Replacements in a minibinder against a bacterial cyclic nucleotide-binding domain-containing protein

The target was a bacterial cyclic nucleotide-binding domain-containing protein.

Target sequence: MVEIDPFLILEEEEYEDGDVILKEGTSTDWIYIILEGRVRIQKSTPKGVVSITTLGEERVVGEMAFLEKGKVPRAASAVALGYVRLGVLDHDKLTKEYDSLSPVFKKLILTLVRRLRYVTDAAVRFITKQ

Starting binder sequence: NLKDDNKSLEEYVEEVKDFVVEVNGGLIDSDDVDATGEQLSDNSIKITARAGGETFIFLIDKEEGTRTLTIIDSFGNTMIFTAHV

Computed backbone of the complex, before any changes:
């Protein structure tokens, strides 16, 4: 768990139960931190919705699309479970930090993100297969 | 077998082997995966798969309206997937 400097939070957003915070398939790359409440990460399939994880306070949401520079559609939706308050992280500052990393370190990060996406997609297919 | 499921334990073992082959991107085939299944309860099975010197545990649970897949690697890292059926 990485402590987030309050200086990185540009603004706050509030959500009610069931609100879609981030929608699967979109090309946005906004990134958030959960200040209060819980967020479910889920993926839609022809056979139903698969819950991947539920995130609580101090967890980051949307990091995969951010790290992929919005070039890959969001892999999953983020949905509010009850009341949720999010801090919108400073995209420009985070982008500067990421862009300052060495090419090797950026490649290592992207390798991990792509592997997680691949394994997640395979597991969702496995559990929904009849 | 899981309760009210038409798949046998052996069918689940073969599906786990197919999963392991898939996530390894064609670097191995099903003959490279050694997998064994164990019925834990009417609603739960455990499949242990070994490939390339690594061991993975797959827990498959089925309870009213949900099916859960838990994948545990040899370091204890855990992924959990739940489908609402």
């Amino acid at each position: 768990m990485v402590e987030i400097d309050p200086f990185l939070i540009l603004e706050e957003e509030e959500y009610e139960d069931g609100d879609v915070i981030l929608k699967e398939g979109t090309s946005t790359d906004w990134i958030y931190i959960i200040l209060e409440g819980r967020v479910r990460i889920q993926k839609s399939t022809p056979k139903g919705v698969v819950s991947i994880t539920t995130l609580g306070e101090e967890r980051v949401v949307g990091e995969m699309a951010f790290l992929e520079k919005g070039k890959v559609p969001r892999a999953a939706s983020a949905v509010a479970l009850g009341y949720v308050r999010l801090g919108v992280l400073d995209h420009d500052k985070l982008t500067k930090e990421y862009d300052s990393l060495s090419p090797v370190f950026k490649k290592l990060i992207l390798t991990l993100v792509r592997r997680l996406r691949y394994v997640t997609d395979a597991a969702v297919r496995f559990i929904t297969k009849q | 077998n899981l309760k009210d499921d038409n798949k046998s334990l052996e069918e689940y073992v073969e599906e786990v082997k197919d999963f392991v082959v898939e996530v390894n991107g064609g670097l191995i085939d099903s003959d490279d995966v050694d997998a064994t299944g164990e019925q834990l309860s009417d609603n739960s099975i455990k499949i242990t798969a070994r490939a390339g010197g690594e061991t993975f545990i797959f827990l498959i649970d089925k309870e009213e309206g949900t099916r859960t897949l838990t994948i545990i690697d040899s370091f204890g890292n855990t992924m959990i997937f739940t489908a609402h059926v």

All structures and binding effects described here were predicted by computation, and none is an experimental finding.

The first mutant, carrying p.Glu15Leu and p.Ala83Lys, had reduced predicted affinity for the target. In the binder's first helix, Leu15 lay against target Phe126 as the glutamate had. On its fifth strand, Ala83 had touched only target Ile127, whereas the lysine also reached Lys47, Val50 and Thr128 and hydrogen-bonded to the Lys47 backbone. Binder Arg67, however, lost its hydrogen bond to the backbone of target Lys129. That loss, or a positive charge placed near Lys47, may have outweighed the added contact. The starting design remained the parent sequence.

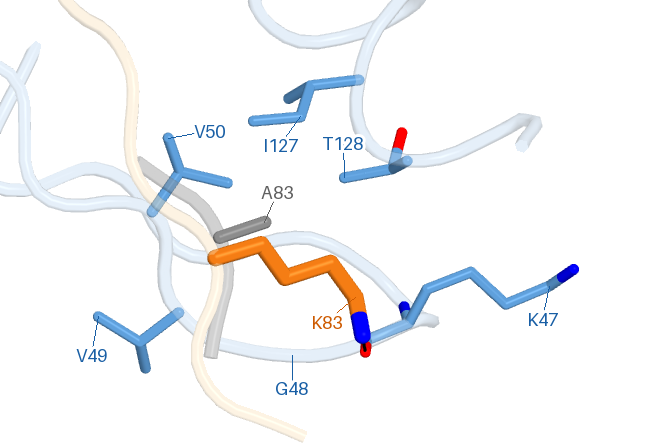
Binder p.Ala83Lys near target Lys47, Val50, Ile127 and Thr128, with the old side chain in gray, the new one in orange and target residues in blue. These views use one predicted model apiece and draw its polar contacts as dashes; the text follows the consensus of the predictions, so the two can differ.

The pair p.Ile80Thr and p.His84Tyr was evaluated for its effect on binding, and the prediction was favorable. Both positions lay on the binder's fifth strand. Residue 80 only grazed target Ser51 and Ile52, before and after. His84 had made similarly faint contact, but Tyr84 packed against target Val49 and Ser51 and formed a backbone hydrogen bond with Val49. This extended the pairing between binder and target strands, a plausible source of the gain, although neither replacement was tested alone. The mutant became the parent sequence.

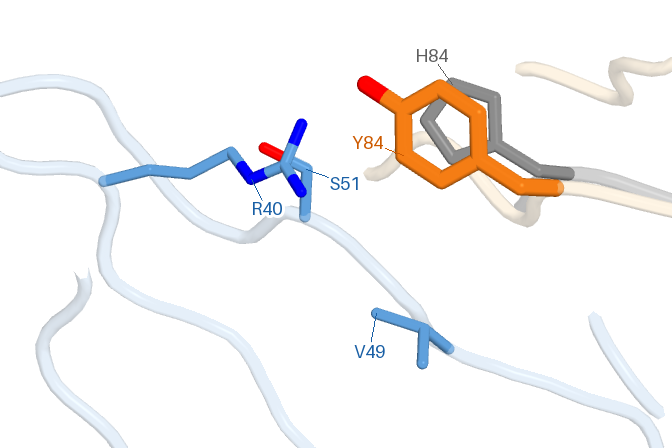
Binder p.His84Tyr beside target Arg40, Val49 and Ser51.

With p.Phe19His and p.Gly26Phe, the binder was predicted to rank far below the parent sequence. Phe19, in the binder's first helix, had covered target Ala122, Ala123 and Phe126, while loop residue Gly26 had no stable contact. The mutant could not be placed on the target with confidence, so its contacts offered no explanation, and it was discarded.

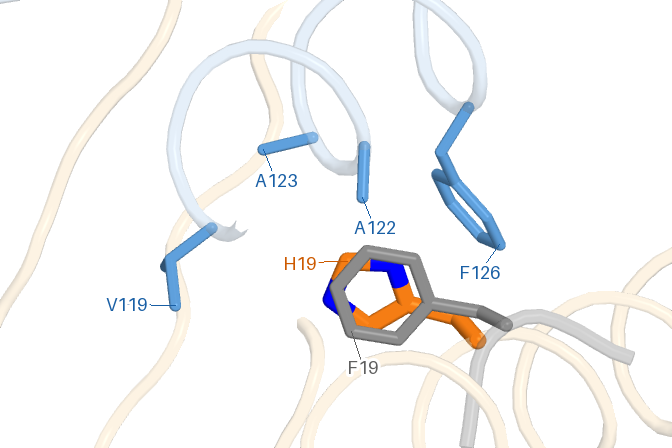
Binder p.Phe19His with target Val119, Ala122, Ala123 and Phe126.

When introduced together, p.Phe19His and p.Ala83His improved predicted binding. Binder His19 kept contact with target Ala122 and Phe126, though not Ala123. His83 extended beyond the alanine's partner, target Ile127, to Lys47, Gly48, Val50 and Thr128. Its flat, largely uncharged ring appeared to suit this space between the target's strand and helix. Elsewhere, binder Phe58 gained contact with target Phe126 and Met79 with Leu116, while Glu15 and Val23 lost contacts. Both replacements entered the parent sequence. Since His19 was tolerated here, Gly26Phe became the likelier cause of the preceding result.

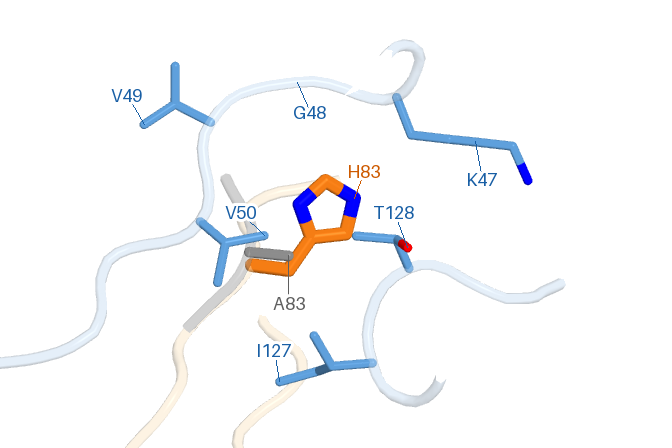
Binder p.Ala83His among target Lys47, Gly48, Val50, Ile127 and Thr128.

The p.Arg67Phe and p.Met79Val replacements greatly reduced predicted affinity. Arg67, on the binder's fourth strand, had donated a hydrogen bond to the backbone of target Lys129, and Met79, on the fifth, had rested against target Leu116. No reliable complex emerged for the mutant. A phenylalanine side chain cannot supply that bond, but the two effects could not be separated. The parent sequence was retained.

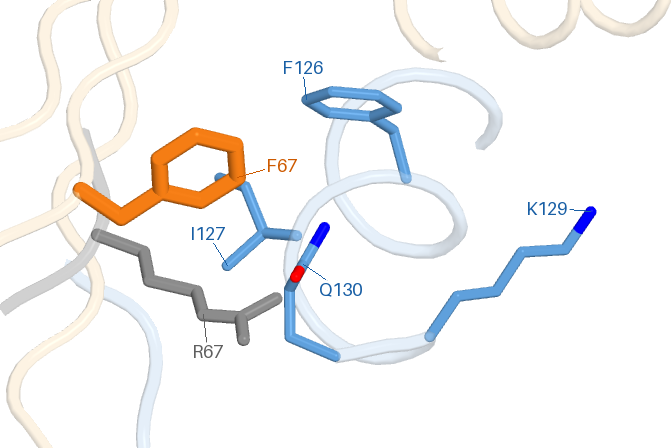
Binder p.Arg67Phe near target Phe126, Ile127, Lys129 and Gln130.

A mutant with p.Arg67Val and p.Met79Phe was assessed next, and the computed effect on binding was strongly unfavorable. Its placement on the target was again uncertain, and it was rejected. Both a large and a small hydrophobic residue at binder position 67 had now accompanied a steep decline. This suggested that the end of the target helix favored a long hydrogen-bond donor, although Met79 had changed on both occasions.

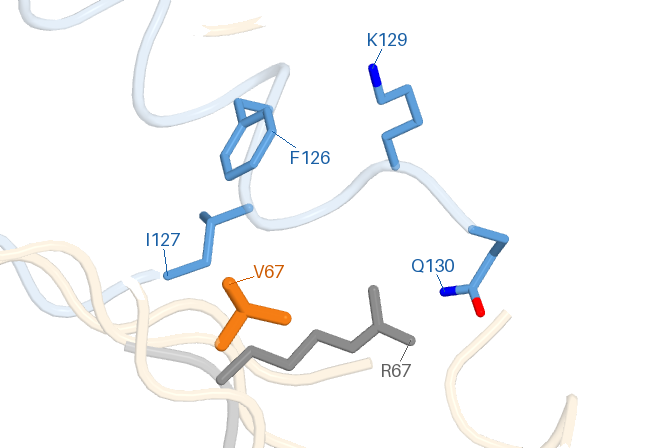
Binder p.Arg67Val, laid onto the earlier design's pose, near target Phe126, Ile127, Lys129 and Gln130.

With p.Val23Ile and p.Phe58Val, the binder ranked well below the parent sequence in predicted binding. In the binder's first helix, Val23 had only brushed target Tyr118 and Ala122, whereas the longer isoleucine packed against Ala122 and Ala123. Binder His19 lost its own contact with Ala122. On the third strand, Val58 still reached target Phe126 but offered less surface than an aromatic ring. Crowding of His19 or poorer packing within the binder could have been responsible. Neither replacement was kept.

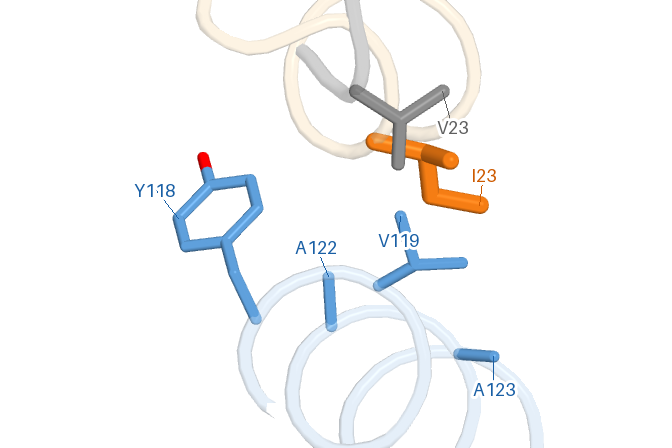
Binder p.Val23Ile facing target Tyr118, Val119, Ala122 and Ala123.

Introducing p.His19Val and p.Glu22Asp impaired predicted binding. Both shortened side chains in the binder's first helix. Val19 retained target Phe126 but not Ala122, and Asp22 kept the salt bridge to target Arg125 but lost the backbone hydrogen bond to Tyr118. Binder Glu15 and Ile60 gained contact with Phe126 as Phe58 lost it, and Val23 met target Val119. The shorter residues may have fitted the target helix less closely. The parent sequence stood.

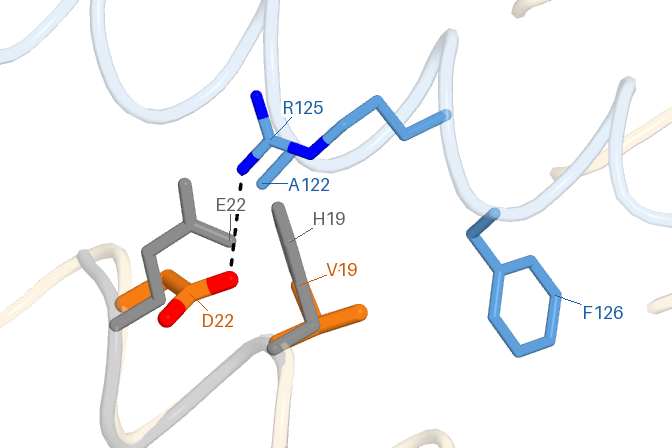
Binder p.Glu22Asp and p.His19Val with target Ala122, Arg125 and Phe126, the old binder laid onto the new pose.

The p.Asp34Glu and p.His83Ile replacements sharply lowered predicted affinity. Residue 34, on the binder's first strand, had no lasting target contact in either form, and Ile83 touched the same target residues as the histidine. Binder Phe58, Leu69 and Met79 lost contacts with the target, while Tyr12, His19 and Glu22 gained some. These shifts did not clearly explain so large a decline, though a branched aliphatic side chain may have fitted position 83 less well than a flat ring. The mutant was dropped.

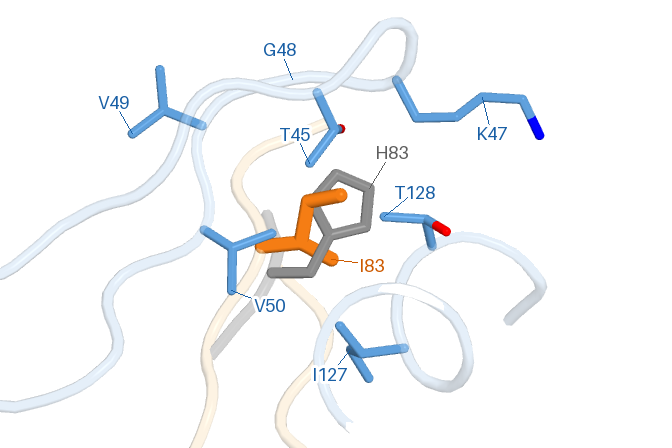
Binder p.His83Ile among target Thr45, Lys47, Val50, Ile127 and Thr128.

The combination of p.Phe58Tyr and p.Arg67Val was evaluated, and the predicted effect was highly unfavorable. Binder Tyr58 remained against target Phe126, and His19 gained a hydrogen bond to the backbone of target Ala122. Val67 contacted target Ile127 and Gln130 but could not reproduce the arginine's bond to the Lys129 backbone. Because Met79 was intact here, the case for Arg67 grew stronger, although the added hydroxyl at position 58 could also have contributed. The parent sequence was unchanged.

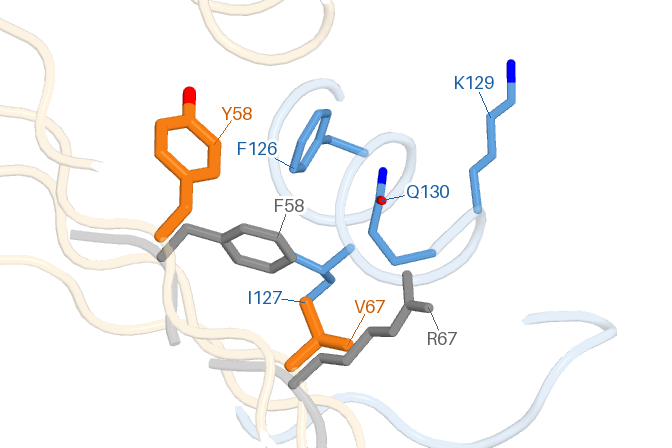
Binder p.Arg67Val and p.Phe58Tyr near target Phe126, Ile127, Lys129 and Gln130.

With p.Glu15Gly and p.Val16Phe, the binder was expected to bind far less well than the parent sequence. Binder Val16 had packed against target Phe126, which Glu15 only skimmed. The mutant yielded no trustworthy binding geometry and was set aside. Glycine tends to destabilize helices, and phenylalanine may have been too bulky at position 16, but no contacts were available to support either explanation.

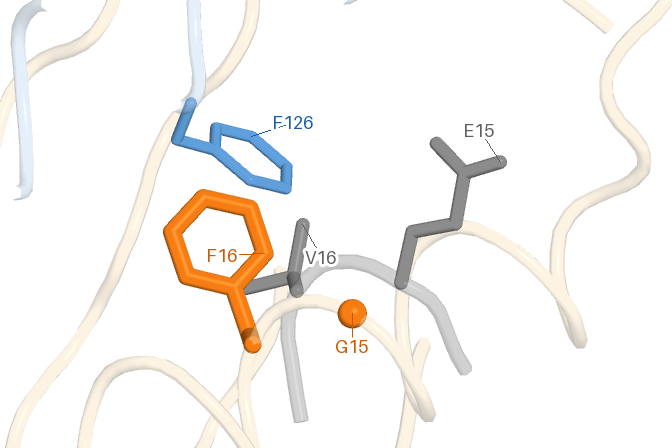
Binder p.Val16Phe and p.Glu15Gly beside target Phe126.

When introduced into the binder, p.Glu22Lys and p.Phe81Tyr had little effect on predicted binding. Lys22 preserved the backbone hydrogen bond to target Tyr118 but exchanged the salt bridge with Arg125 for a close approach of like charges. On the fifth strand, Tyr81 kept the phenylalanine's contacts with target Ile52, Thr120 and Ala123, lost Val124, and hydrogen-bonded to Thr120. Binder Arg67 also gained a bond to the backbone of target Ile127, while Met79 left Leu116. Gains and losses may have canceled, or the salt bridge may have mattered little. The mutant was not adopted.

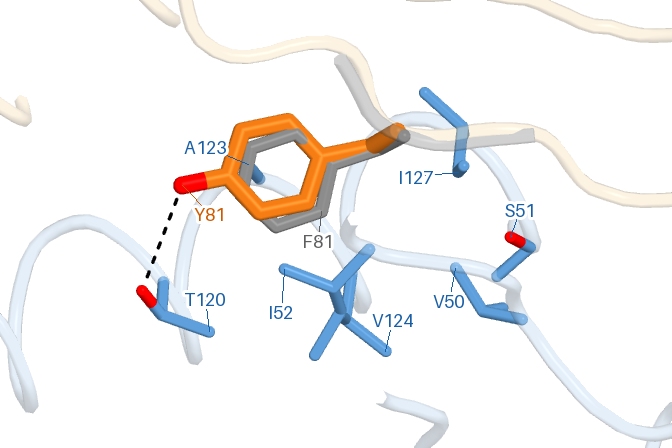
Binder p.Phe81Tyr with target Ile52, Thr120, Ala123 and Val124.

The p.His19Met and p.Leu69Met replacements were about neutral with respect to predicted affinity. Binder Met19 retained target Phe126 and contacted Ala123 in place of Ala122. On the fourth strand, Met69 kept Phe126 but lost the leucine's contacts with Ala123 and Ile127. Binder Phe58 took up contact with Ile127, Glu15 met Phe126, and Glu54 formed a salt bridge with target Arg115. Flexible methionines thus seemed acceptable against this nonpolar surface, but the parent sequence was kept.

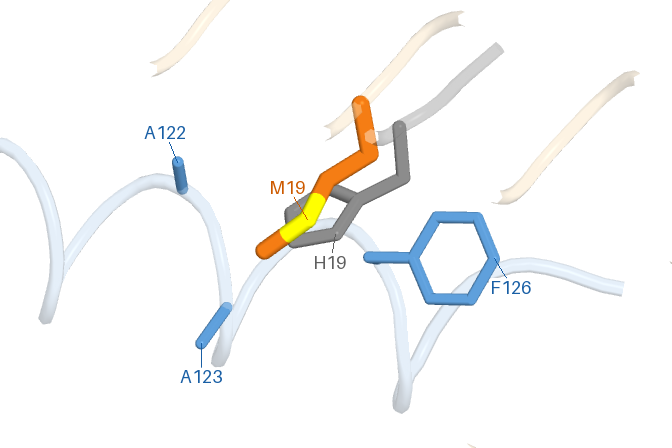
Binder p.His19Met against target Ala122, Ala123 and Phe126.

The pair p.Asp61His and p.Lys62Val was assessed for its effect on binding, and the computed result was favorable. Neither position, on the binder's third strand, engaged the target consistently before or after. Elsewhere, binder Lys7 gained contact with target Gln130, Glu15 with Phe126 and His19 with Ala123, while Phe58, Leu69 and Met79 lost contacts. These changes did not account for the improvement. Valine favors strands, so an indirect effect through the binder's fold was possible. This mutant became the parent sequence.

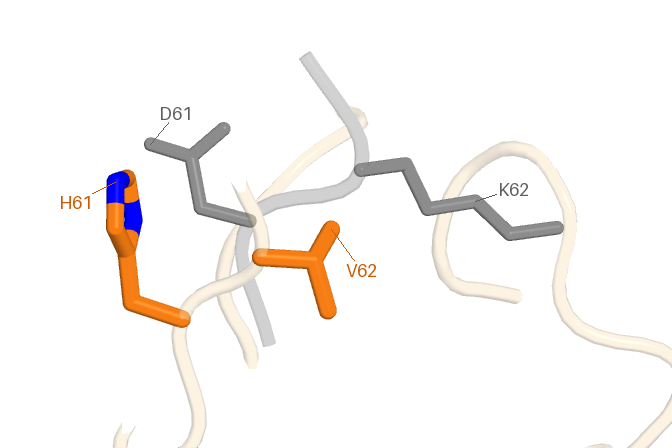
Binder p.Asp61His and p.Lys62Val, with no target residue close enough to be drawn.

With p.Asn6Gly and p.Gly26Phe, the binder ranked below the parent sequence in predicted binding. Both positions lay in binder loops and had no persistent target contact in either design, so the interface gave no explanation. Gly26Phe had now appeared in two poorer mutants, consistent with a loop that relied on the backbone freedom of glycine. Neither replacement was carried forward.

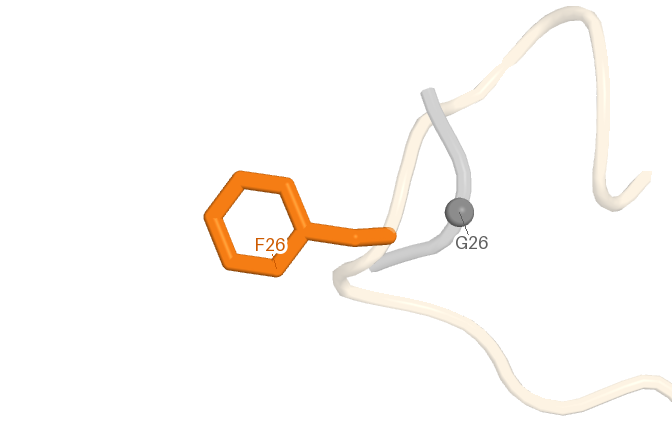
Binder p.Gly26Phe, with no target residue near enough to be shown.

Introducing p.Leu69Tyr and p.Phe81Met weakened predicted binding. Binder Tyr69 preserved packing against target Phe126 and Ile127 and added a hydrogen bond to the Ile127 backbone. Met81 kept target Val50, Ile52, Ala123 and Val124 but lost Thr120. Binder Arg67 lost contact with Ile127, and Glu15 and Ile60 with Phe126, which Phe58 regained. The tyrosine may have displaced its neighbors, or methionine may have filled the hydrophobic site less fully than a ring. The parent sequence was retained.

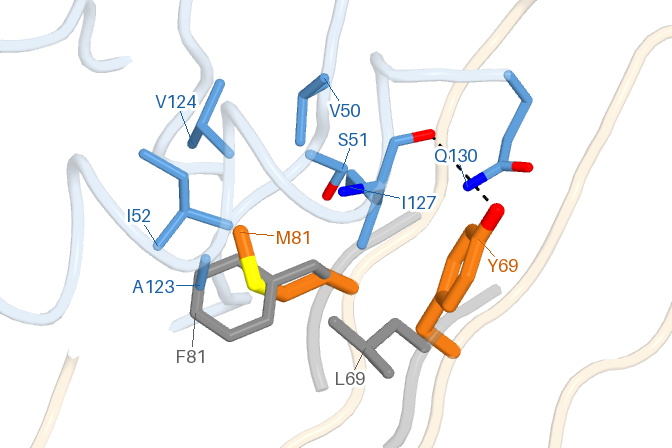
Binder p.Phe81Met and p.Leu69Tyr near target Val50, Ile52, Ala123, Val124 and Ile127.

The p.Met79Phe and p.His83Val replacements markedly reduced predicted affinity. Binder Met79 had been only marginally in contact with target Val119 and Thr120, and Phe79 made no stable contact. Val83 kept target Val50, Ile127 and Thr128 but lost Lys47 and Gly48, including the hydrogen bond that His83 made to the Lys47 backbone in this parent sequence. Binder Tyr84 also stopped packing against target Val49. As with isoleucine, the result suggested that a branched hydrophobic residue was a poor substitute for His83. The mutant was rejected.

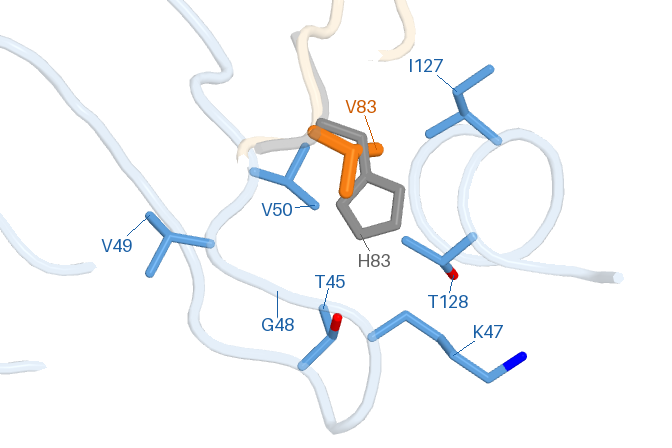
Binder p.His83Val among target Lys47, Gly48, Val50, Ile127 and Thr128.

A mutant with p.Glu22Ala and p.Phe81Trp was evaluated, and the predicted effect on binding was strongly unfavorable. Binder Ala22 kept the backbone hydrogen bond to target Tyr118 but had no charge to pair with Arg125. Trp81 retained target Val50, Ile52 and Ala123 while losing Thr120 and Val124. Because the Lys22 mutant had lost the same salt bridge with little net effect, an oversized ring at position 81 was the likelier cause. The parent sequence stood.

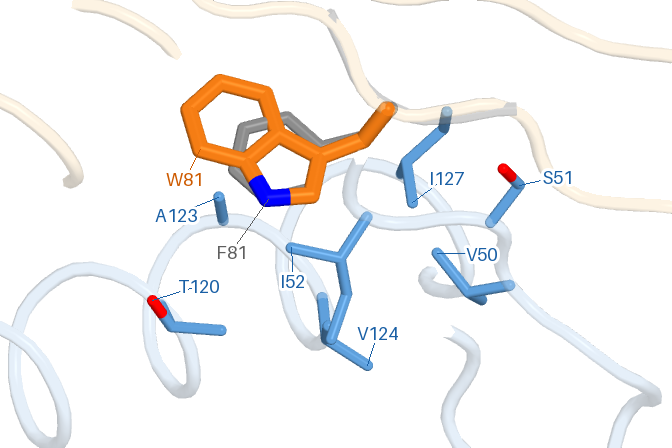
Binder p.Phe81Trp with target Val50, Ile52, Thr120, Ala123 and Val124.

With p.Phe56Tyr and p.Glu64Pro, the binder was predicted to rank alongside the parent sequence. Neither residue 56, on the binder's third strand, nor residue 64, in a loop, held a steady contact with the target in either form. Binder His19 lost contact with target Phe126 without evident cost. The replacements were not kept.

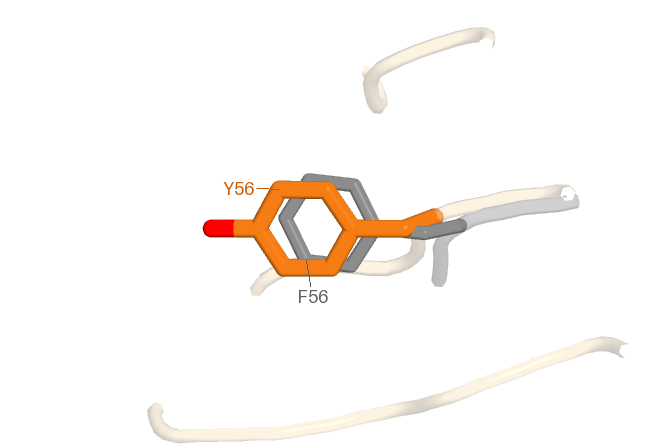
Binder p.Phe56Tyr, with no target residue close enough to be drawn.

The best design carried p.Phe19His, p.Asp61His, p.Lys62Val, p.Ile80Thr, p.Ala83His and p.His84Tyr. It was predicted to bind far better than the starting design, and its interface was modeled with confidence.

Final binder sequence: NLKDDNKSLEEYVEEVKDHVVEVNGGLIDSDDVDATGEQLSDNSIKITARAGGETFIFLIHVEEGTRTLTIIDSFGNTMTFTHYV

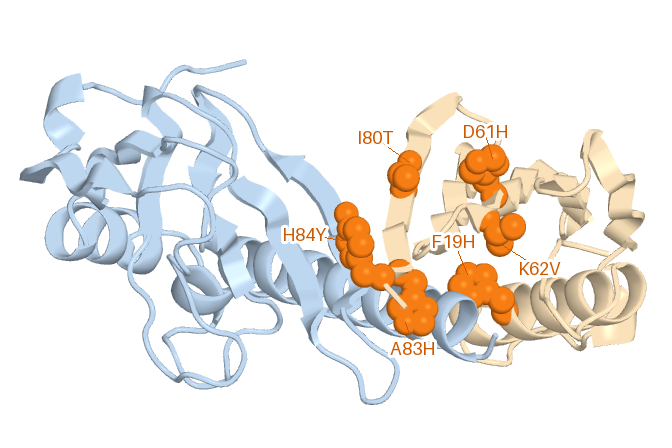
The whole final complex, with the target in pale blue, the binder in pale orange and side chains that differ from the start as orange spheres.

The predictions favored a binder that paired with the target's Val49 to Ile52 strand while covering the adjacent helix. Binder Thr82 and Tyr84 supplied the backbone pairing, and Tyr84 also hydrogen-bonded to target Arg40. Between the target's strand and helix, position 81 favored a ring the size of phenylalanine or tyrosine, and position 83 favored histidine, which combined packing with a bond to the target Lys47 backbone. Target Phe126 was surrounded by binder Glu15, Val16, His19, Ile60 and Leu69, with medium-sized, uncharged side chains suiting positions 19 and 69. Arginine was preferred at position 67, beside the end of the target helix, although in the final complex it packed against Ile127 and Gln130 without its earlier hydrogen bond. Binder Glu22 paired with target Arg125, but that salt bridge appeared less essential.

The predictions argued against hydrophobic replacements of binder Arg67, against lysine, isoleucine or valine at position 83, against tryptophan or methionine at 81, and against phenylalanine in place of Gly26. Added contacts alone did not ensure better predicted binding. Every mutant carried two replacements, so these preferences remained inferences.